Changes to a minibinder against the RimM PRC barrel domain

The target is the PRC barrel domain of ribosome maturation factor RimM from Campylobacter jejuni.

Target sequence: KDEFFYFDILECEVFEEDKRLGKVVDILETGASYLFEIQSDEKWVEKKYPKIFFIPYLDKFVKNIDIEKRQIFCTQDAFL

Starting binder sequence: PYVVEFRYSDEGNLENYRDRITELIREIDPMLIFAVTIVEDENGIPLLQAVLFLIPEEKKQQIIDAGSKVGDAEVEVVR

Co-folded model of the target and the binder:
């Protein structure tokens, strides 16, 4: 069950509204939640945003996850 | 997020320091949502970065103290 969730989320595209931020490269378990480890798209790295950032799996940071489309939509609080 | 960076002169020990700081932060509050990672600064020099989400103000100093406990840290609060 946990392995299936991990596989479903890994490599999902991550968006803030209609902006693609990057993709999930790992999922970390910390505290009472999970952290999605996101590899930033090159265009953001070129603008000096971090190569890797984290999004907690909480309503404050995650609006929606579409497993079938492999897309995660985050809130503005999630990206710097 | 609350972001704290730790620089140590002994760069060969960063993985050990990362693991020890992670344990110390869990001891502060096992419910904290955080990651401790090895990153590079603009000059390619490795350092530790702690990123914490929704951390209560009163616990922020304990994060700084954890980095200093494992080694002789130069600490910078980034956010």
């Amino acid at each position: 069950k946990d392995e299936f969730f991990y596989f479903d989320i890994l490599e999902c595209e991550v968006f803030e509204e209609d902006k693609r931020l990057g993709k999930v490269v790992d999922i970390l378990e910390t505290g009472a939640s999970y952290l999605f480890e996101i590899q930033s798209d090159e265009k953001w790295v070129e603008k000096k945003y971090p190569k890797i950032f984290f999004i907690p799996y909480l309503d404050k940071f995650v609006k929606n996850i579409d497993i079938e489309k492999r897309q995660i939509f985050c809130t503005q609080d999630a990206f710097l | 997020p609350y972001v704290v960076e730790f620089r140590y002169s002994d760069e060969g020990n960063l993985e050990n320091y990362r693991d020890r700081i992670t344990e110390l932060i869990r001891e502060i509050d096992p419910m904290l949502i955080f990651a401790v990672t090895i990153v590079e600064d603009e000059n390619g020099i490795p350092l530790l970065q702690a990123v914490l989400f929704l951390i209560p103000e009163e616990k922020k100093q304990q994060i700084i103290d954890a980095g200093s406990k494992v080694g002789d840290a130069e600490v910078e609060v980034v956010r």

All structures and effects on binding described here are computed predictions, presumably reasonable, and none has been measured.

1. The first mutant, M31L/F53S, alters two binder loop residues: M31 rests against target A32, and F53 lies on a hydrophobic patch formed by target L35, F54, P56 and F61. It is predicted to bind far more weakly than the starting design, which remains the running best. No reliable bound arrangement emerges. Serine is probably too small and polar to cover the patch, although M31L may contribute.

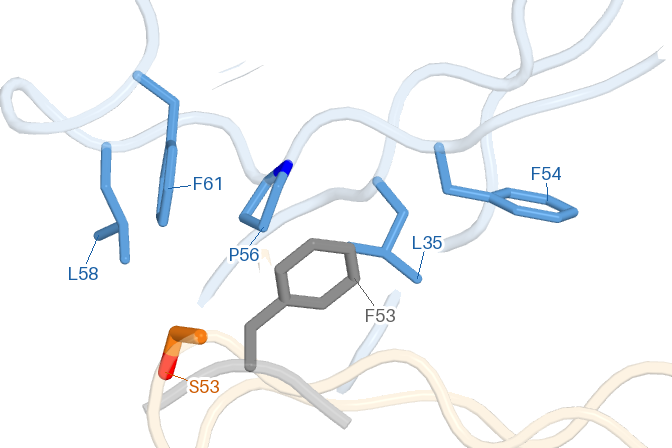
F53S near target L35, F54, P56 and F61, with the old side chain in gray, the new one in orange and target residues in blue. Each close-up shows one of several predicted models, with close polar atoms joined by dashes; the description keeps to bonds found in a majority of the models.

2. F53L/L54A changes the same phenylalanine and its loop neighbor L54, which contacts target K60 and F61. The pair is predicted to destabilize the complex severely, and the binder's position becomes uncertain. Both side chains stay nonpolar but shrink, suggesting that this surface needs bulk as well as hydrophobicity.

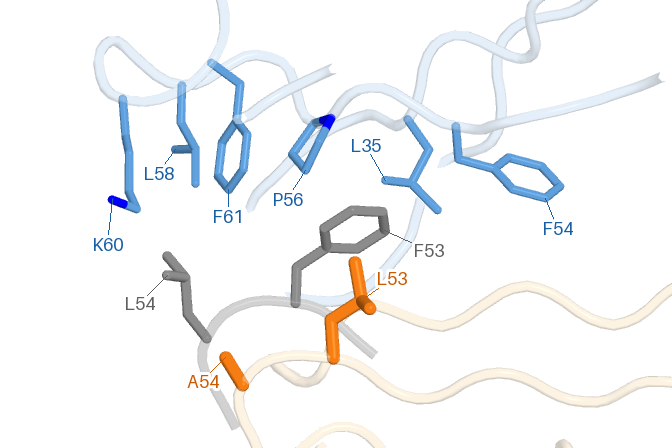
F53L/L54A overlaid on the earlier pose, near target L35, F54, P56, K60 and F61.

3. In Y17L/P30D, binder Y17 lies in the first helix with no lasting target contact, while loop residue P30 grazes target G31. This mutant comes out behind in the prediction. The new residues touch the target no more than the old ones, but binder F53 loses target F61 and binder R79 loses target L80. The effect may be indirect, through altered helix packing or a looser loop.

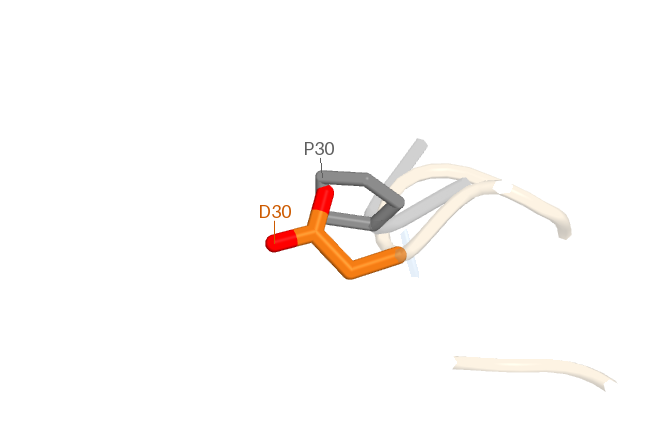
P30D, with no target residue close enough to be drawn.

4. R26M/F34Y pairs a change at R26, a first-helix residue without steady target contact, with one at F34, whose backbone in the second strand hydrogen-bonds to target T30. Weaker binding is predicted. Y34 keeps that bond and also leans on target T30, while binder V78 replaces R79 against target L80. These contacts offer no clear explanation.

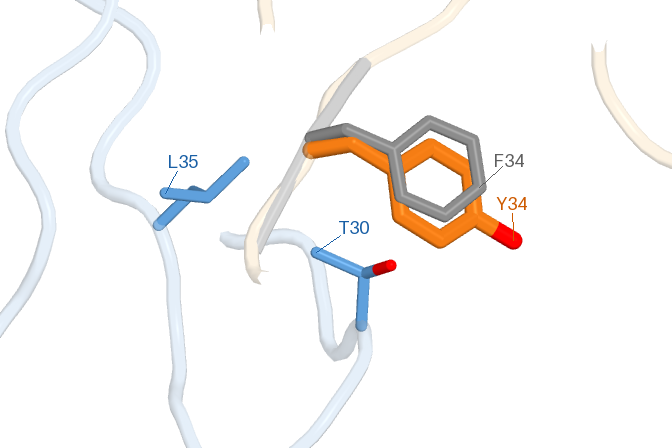
F34Y beside target T30 and L35.

5. L32E/F34E replaces binder L32, a loop residue that brushes target T30 and G31, along with the strand residue F34. The mutant falls far behind in the prediction and has no dependable binding mode. Two nearby negative charges in place of hydrophobic side chains could disturb the segment that presents its backbone to target T30.

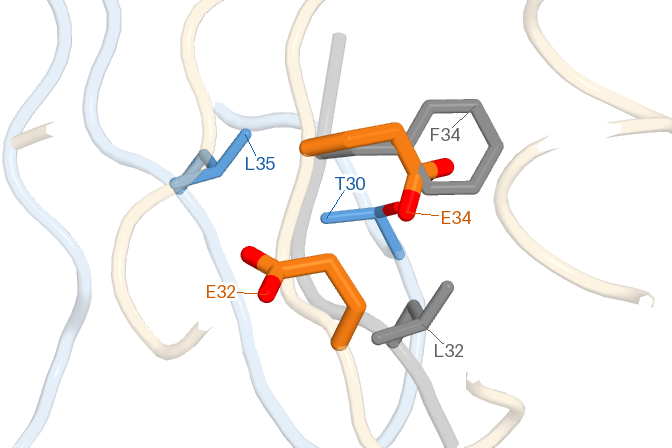
L32E/F34E near target T30 and L35.

6. L32I/F53L makes nonpolar replacements at binder L32, on the fringe by target T30 and G31, and F53, on the hydrophobic patch. Binding is predicted to be much weaker, and the binder cannot be placed with confidence. F53L is shared with the second mutant, which hints that leucine cannot match the broad face of the ring, though it is not tested alone.

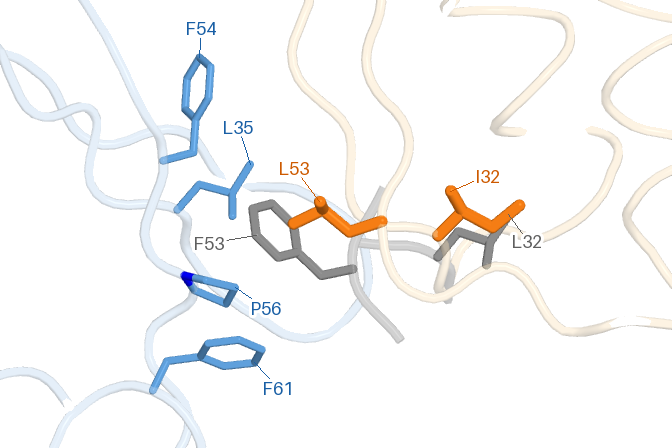
F53L/L32I overlaid on the earlier pose, near target L35, F54, P56 and F61.

7. L32R/L54P exchanges two binder loop leucines, the first lightly touching target T30 and G31 and the second lying against target K60 and F61. A large destabilization is predicted, with no well-defined complex. Proline restricts the backbone and may distort the loop carrying binder F53; the new charge at position 32 could also be responsible.

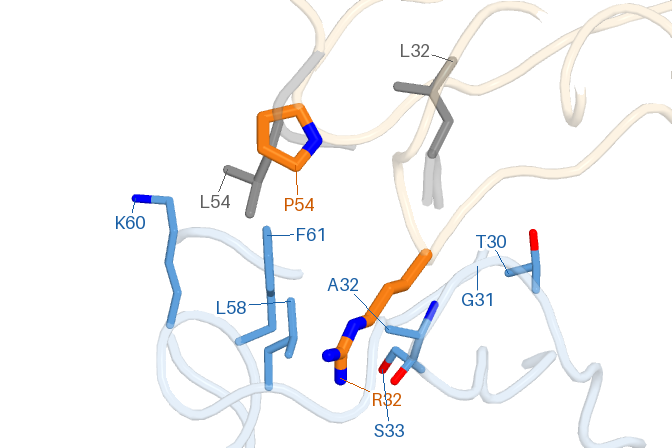
L54P/L32R overlaid on the earlier pose, near target residues including T30, G31, K60 and F61.

8. M31T/L32S alters adjacent binder loop residues, M31 against target A32 and L32 at the edge of target T30 and G31. It is predicted to bind more weakly. Neither new residue holds a contact, and binder I33 loses target S33. The shorter, polar side chains probably let this loop drift from the target.

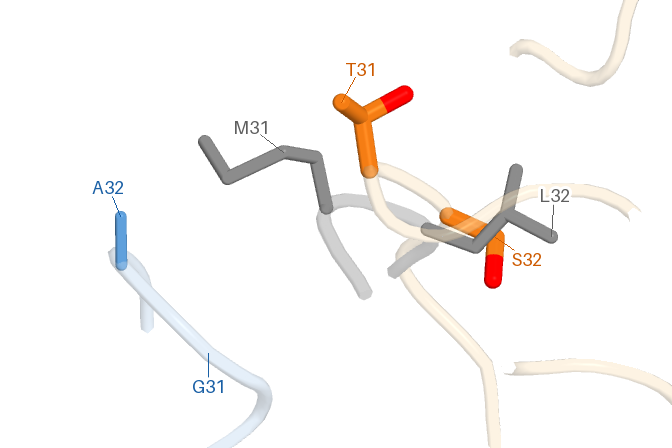
L32S/M31T near target G31 and A32.

9. P1S/L52G changes the binder's N-terminal proline and a leucine in its third strand, neither of which has a steady target contact. The mutant is predicted to bind more tightly and becomes the running best. S1 hydrogen-bonds to the backbone of target L80, including a bond from its own backbone, while G52 makes no lasting contact. Removing the proline ring may free the terminus for these bonds, although glycine could also help by adjusting the adjacent F53 loop.

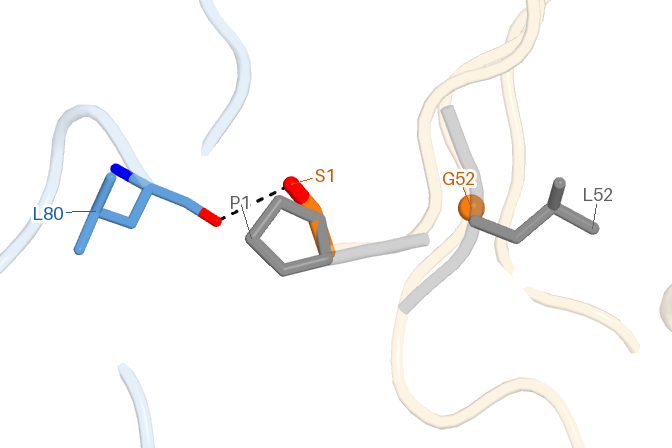
P1S/L52G, with target L80.

10. L32A/F53Y, made on this new running best, changes binder L32, which skims target T30 and G31, and F53 on the hydrophobic patch. It comes out far behind in the prediction. Binder A32 makes only glancing contact, whereas Y53 still covers the patch and adds a hydrogen bond to the backbone of target F54. Binder R26 gains a bond to target T30, but S1 loses its backbone-to-backbone bond with target L80. The contacts hardly explain so large a drop; burying a hydroxyl or shortening L32 may be costly.

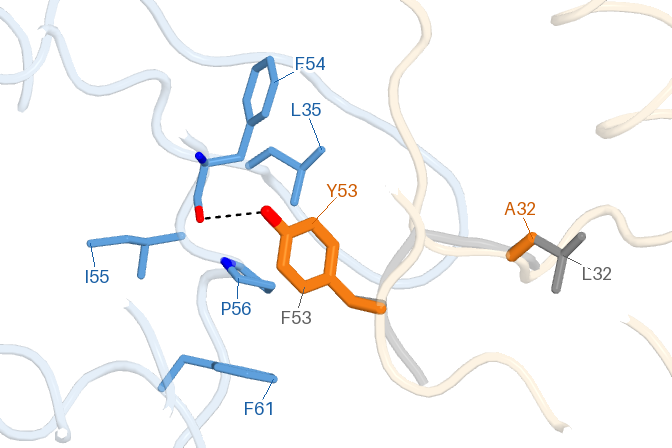
F53Y/L32A near target L35, F54, I55, P56 and F61.

11. L32K/F53L again changes the binder's fringe leucine near target T30 and G31 and its ring on the patch. Much weaker binding is predicted, without a trustworthy placement. Every mutant containing F53L has behaved this way despite different partner changes, which casts further suspicion on the loss of the ring.

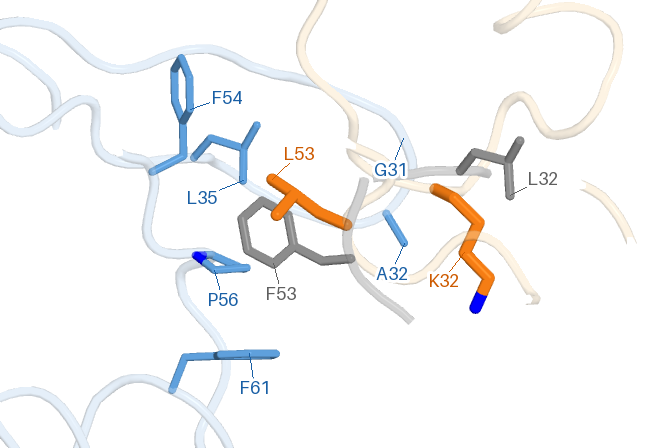
F53L/L32K overlaid on the earlier pose, near target residues including L35, F54, P56 and F61.

12. S1Y/I33A replaces binder S1, bonded to the backbone of target L80, and loop residue I33, which lies against target S33, L35 and P56. The changes are predicted to destabilize the complex greatly, leaving the binding mode unresolved. Alanine likely leaves a gap beside the hydrophobic patch, and tyrosine may crowd the terminus.

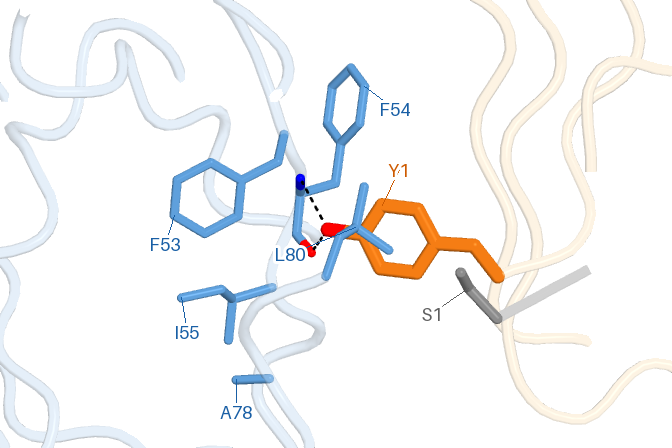
S1Y near target F53, F54, I55, A78 and L80.

13. F6Y/A35V changes binder F6, a first-strand residue without steady target contact, and A35, which meets target F54 from the second strand. This mutant comes out ahead in the prediction and is carried forward as the running best. V35 reaches target L35 as well as F54, while Y6 makes no lasting contact. Binder R26 also gains a hydrogen bond to target T30, and I33 gains contact with target A32. Valine suits a strand and plausibly fills space that alanine leaves open, though F6Y may share the credit.

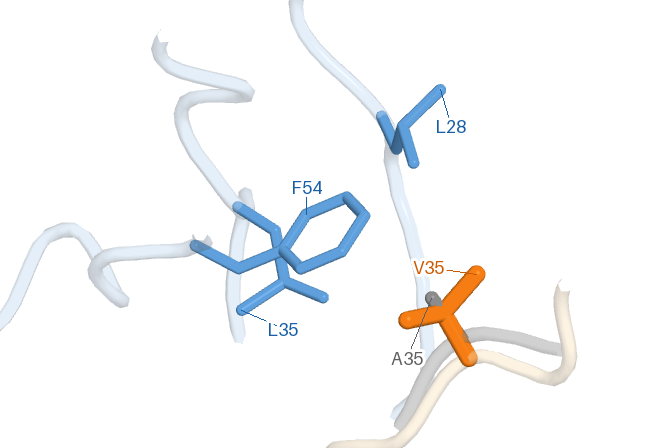
A35V beside target L28, L35 and F54.

14. E11P/V35A changes binder E11, in the first helix with no steady target contact, and reverts V35, which touches target L35 and F54. It is predicted to bind more weakly. A35 retains only target F54, and P11 makes no stable contact. This supports a packing role for valine, but proline could separately strain the helix.

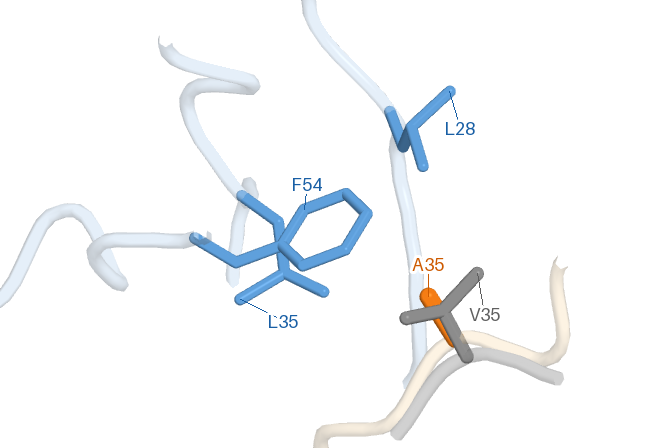
V35A beside target L28, L35 and F54.

15. P30S/L54D alters two binder loop residues, P30 grazing target G31 and L54 resting on target K60 and F61. The pair is predicted to destabilize the complex. S30 keeps the light contact, while D54 forms a salt bridge with target K60 but loses F61. A charge pair probably does not repay the lost hydrophobic contact, though P30S may also cost something.

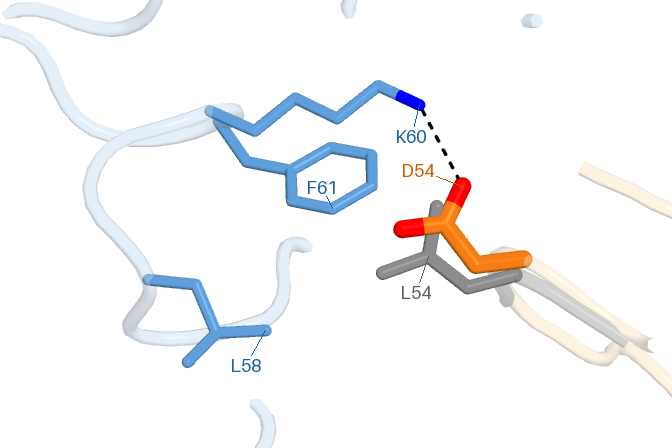
L54D near target L58, K60 and F61.

16. R26Y/R79K replaces two binder arginines. Helical R26 now hydrogen-bonds to target T30, and C-terminal R79 bonds to the backbone of target F79 while resting on L80. The prediction puts this mutant behind. Y26 has no steady contact, and K79 only brushes target F79 and L80. Binder S1 also loses its backbone-to-backbone bond, and I33 loses target A32. Arginine's reach and multiple hydrogen-bond donors may be useful at either site.

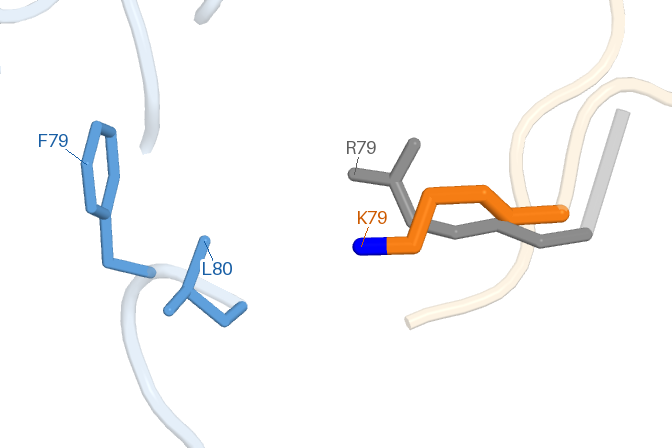
R79K beside target F79 and L80.

17. P30Y/F34M changes binder P30, at the edge of target G31, and F34, backbone-bonded to target T30. Binding is predicted to weaken. Both new residues preserve those contacts, yet binder R26 loses its bond to target T30, S1 its backbone-to-backbone bond with target L80, and R79 its packing on L80. These scattered losses suggest a shift in how the binder sits.

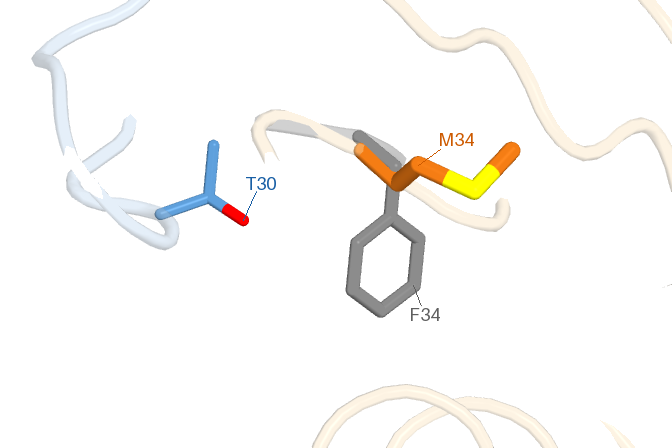
F34M beside target T30.

18. S1P/P30S restores proline at binder S1, which bonds to the backbone of target L80, and replaces P30 next to target G31. The mutant is predicted to bind more weakly. S30 still grazes target G31, but P1 makes no steady contact and binder R79 slips off target L80. This fits a role for serine at the terminus, although P30S also appears in an earlier mutant that came out behind.

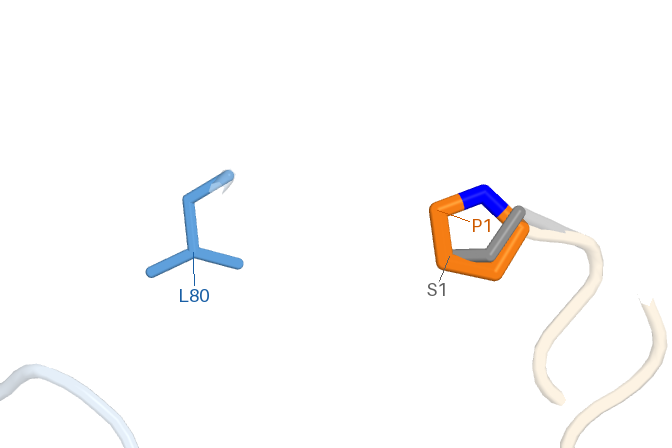
S1P near target L80.

19. T37R/L54I changes binder T37, which touches target F54 from the second strand, and L54, against target K60 and F61. It comes out behind in the prediction. R37 keeps its contact and adds a hydrogen bond to the backbone of target I52. However, I54 loses target K60, and binder S1 loses its backbone-to-backbone bond with target L80. Isoleucine's different branching may fit less well, or the long arginine may displace the binder.

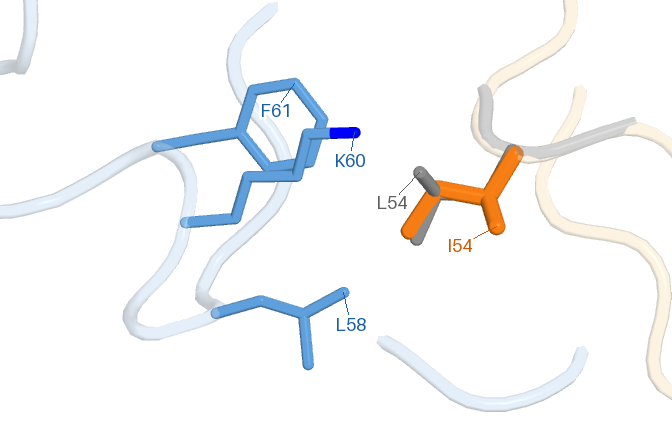
L54I near target L58, K60 and F61.

The best design overall is mutant 13, which carries P1S/F6Y/A35V/L52G. It is predicted to bind far more tightly than the starting design, with a confidently modelled interface.

Final binder sequence: SYVVEYRYSDEGNLENYRDRITELIREIDPMLIFVVTIVEDENGIPLLQAVGFLIPEEKKQQIIDAGSKVGDAEVEVVR

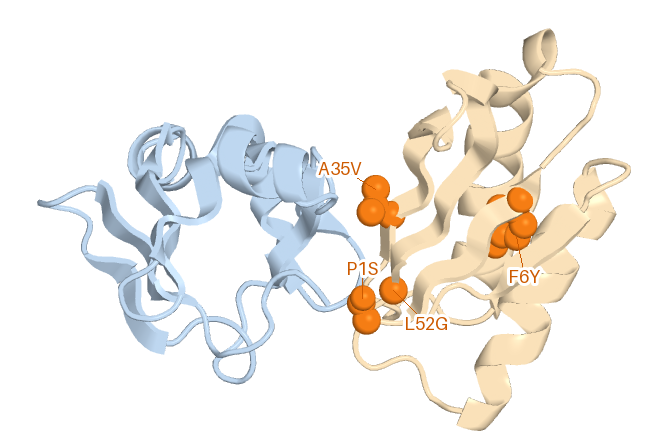
The final complex, with the target in pale blue, the binder in pale orange and side chains that differ from the start as orange spheres.

The predictions favor close nonpolar coverage of target L35, F54, P56 and F61. On the binder, this means phenylalanine at 53, leucine at 54 reaching target K60 and F61, isoleucine at 33 and valine at 35, with threonine at 37 against target F54. Binder M31 and L32 line the target's T30 to A32 stretch, where the M31 backbone bonds to target A32 and the F34 backbone to T30. Polar contacts flank this core: binder R26 bonds to target T30, while S1 and R79 hold the backbone of target L80 and F79.

Because changes come in pairs, individual preferences remain inferences. The predictions argue against shrinking binder I33, F53 or L54, adding a hydroxyl to F53, putting charges at 32, 34 or 54, and replacing P30. They do not favor gaining a hydrogen bond or salt bridge at the expense of existing contacts.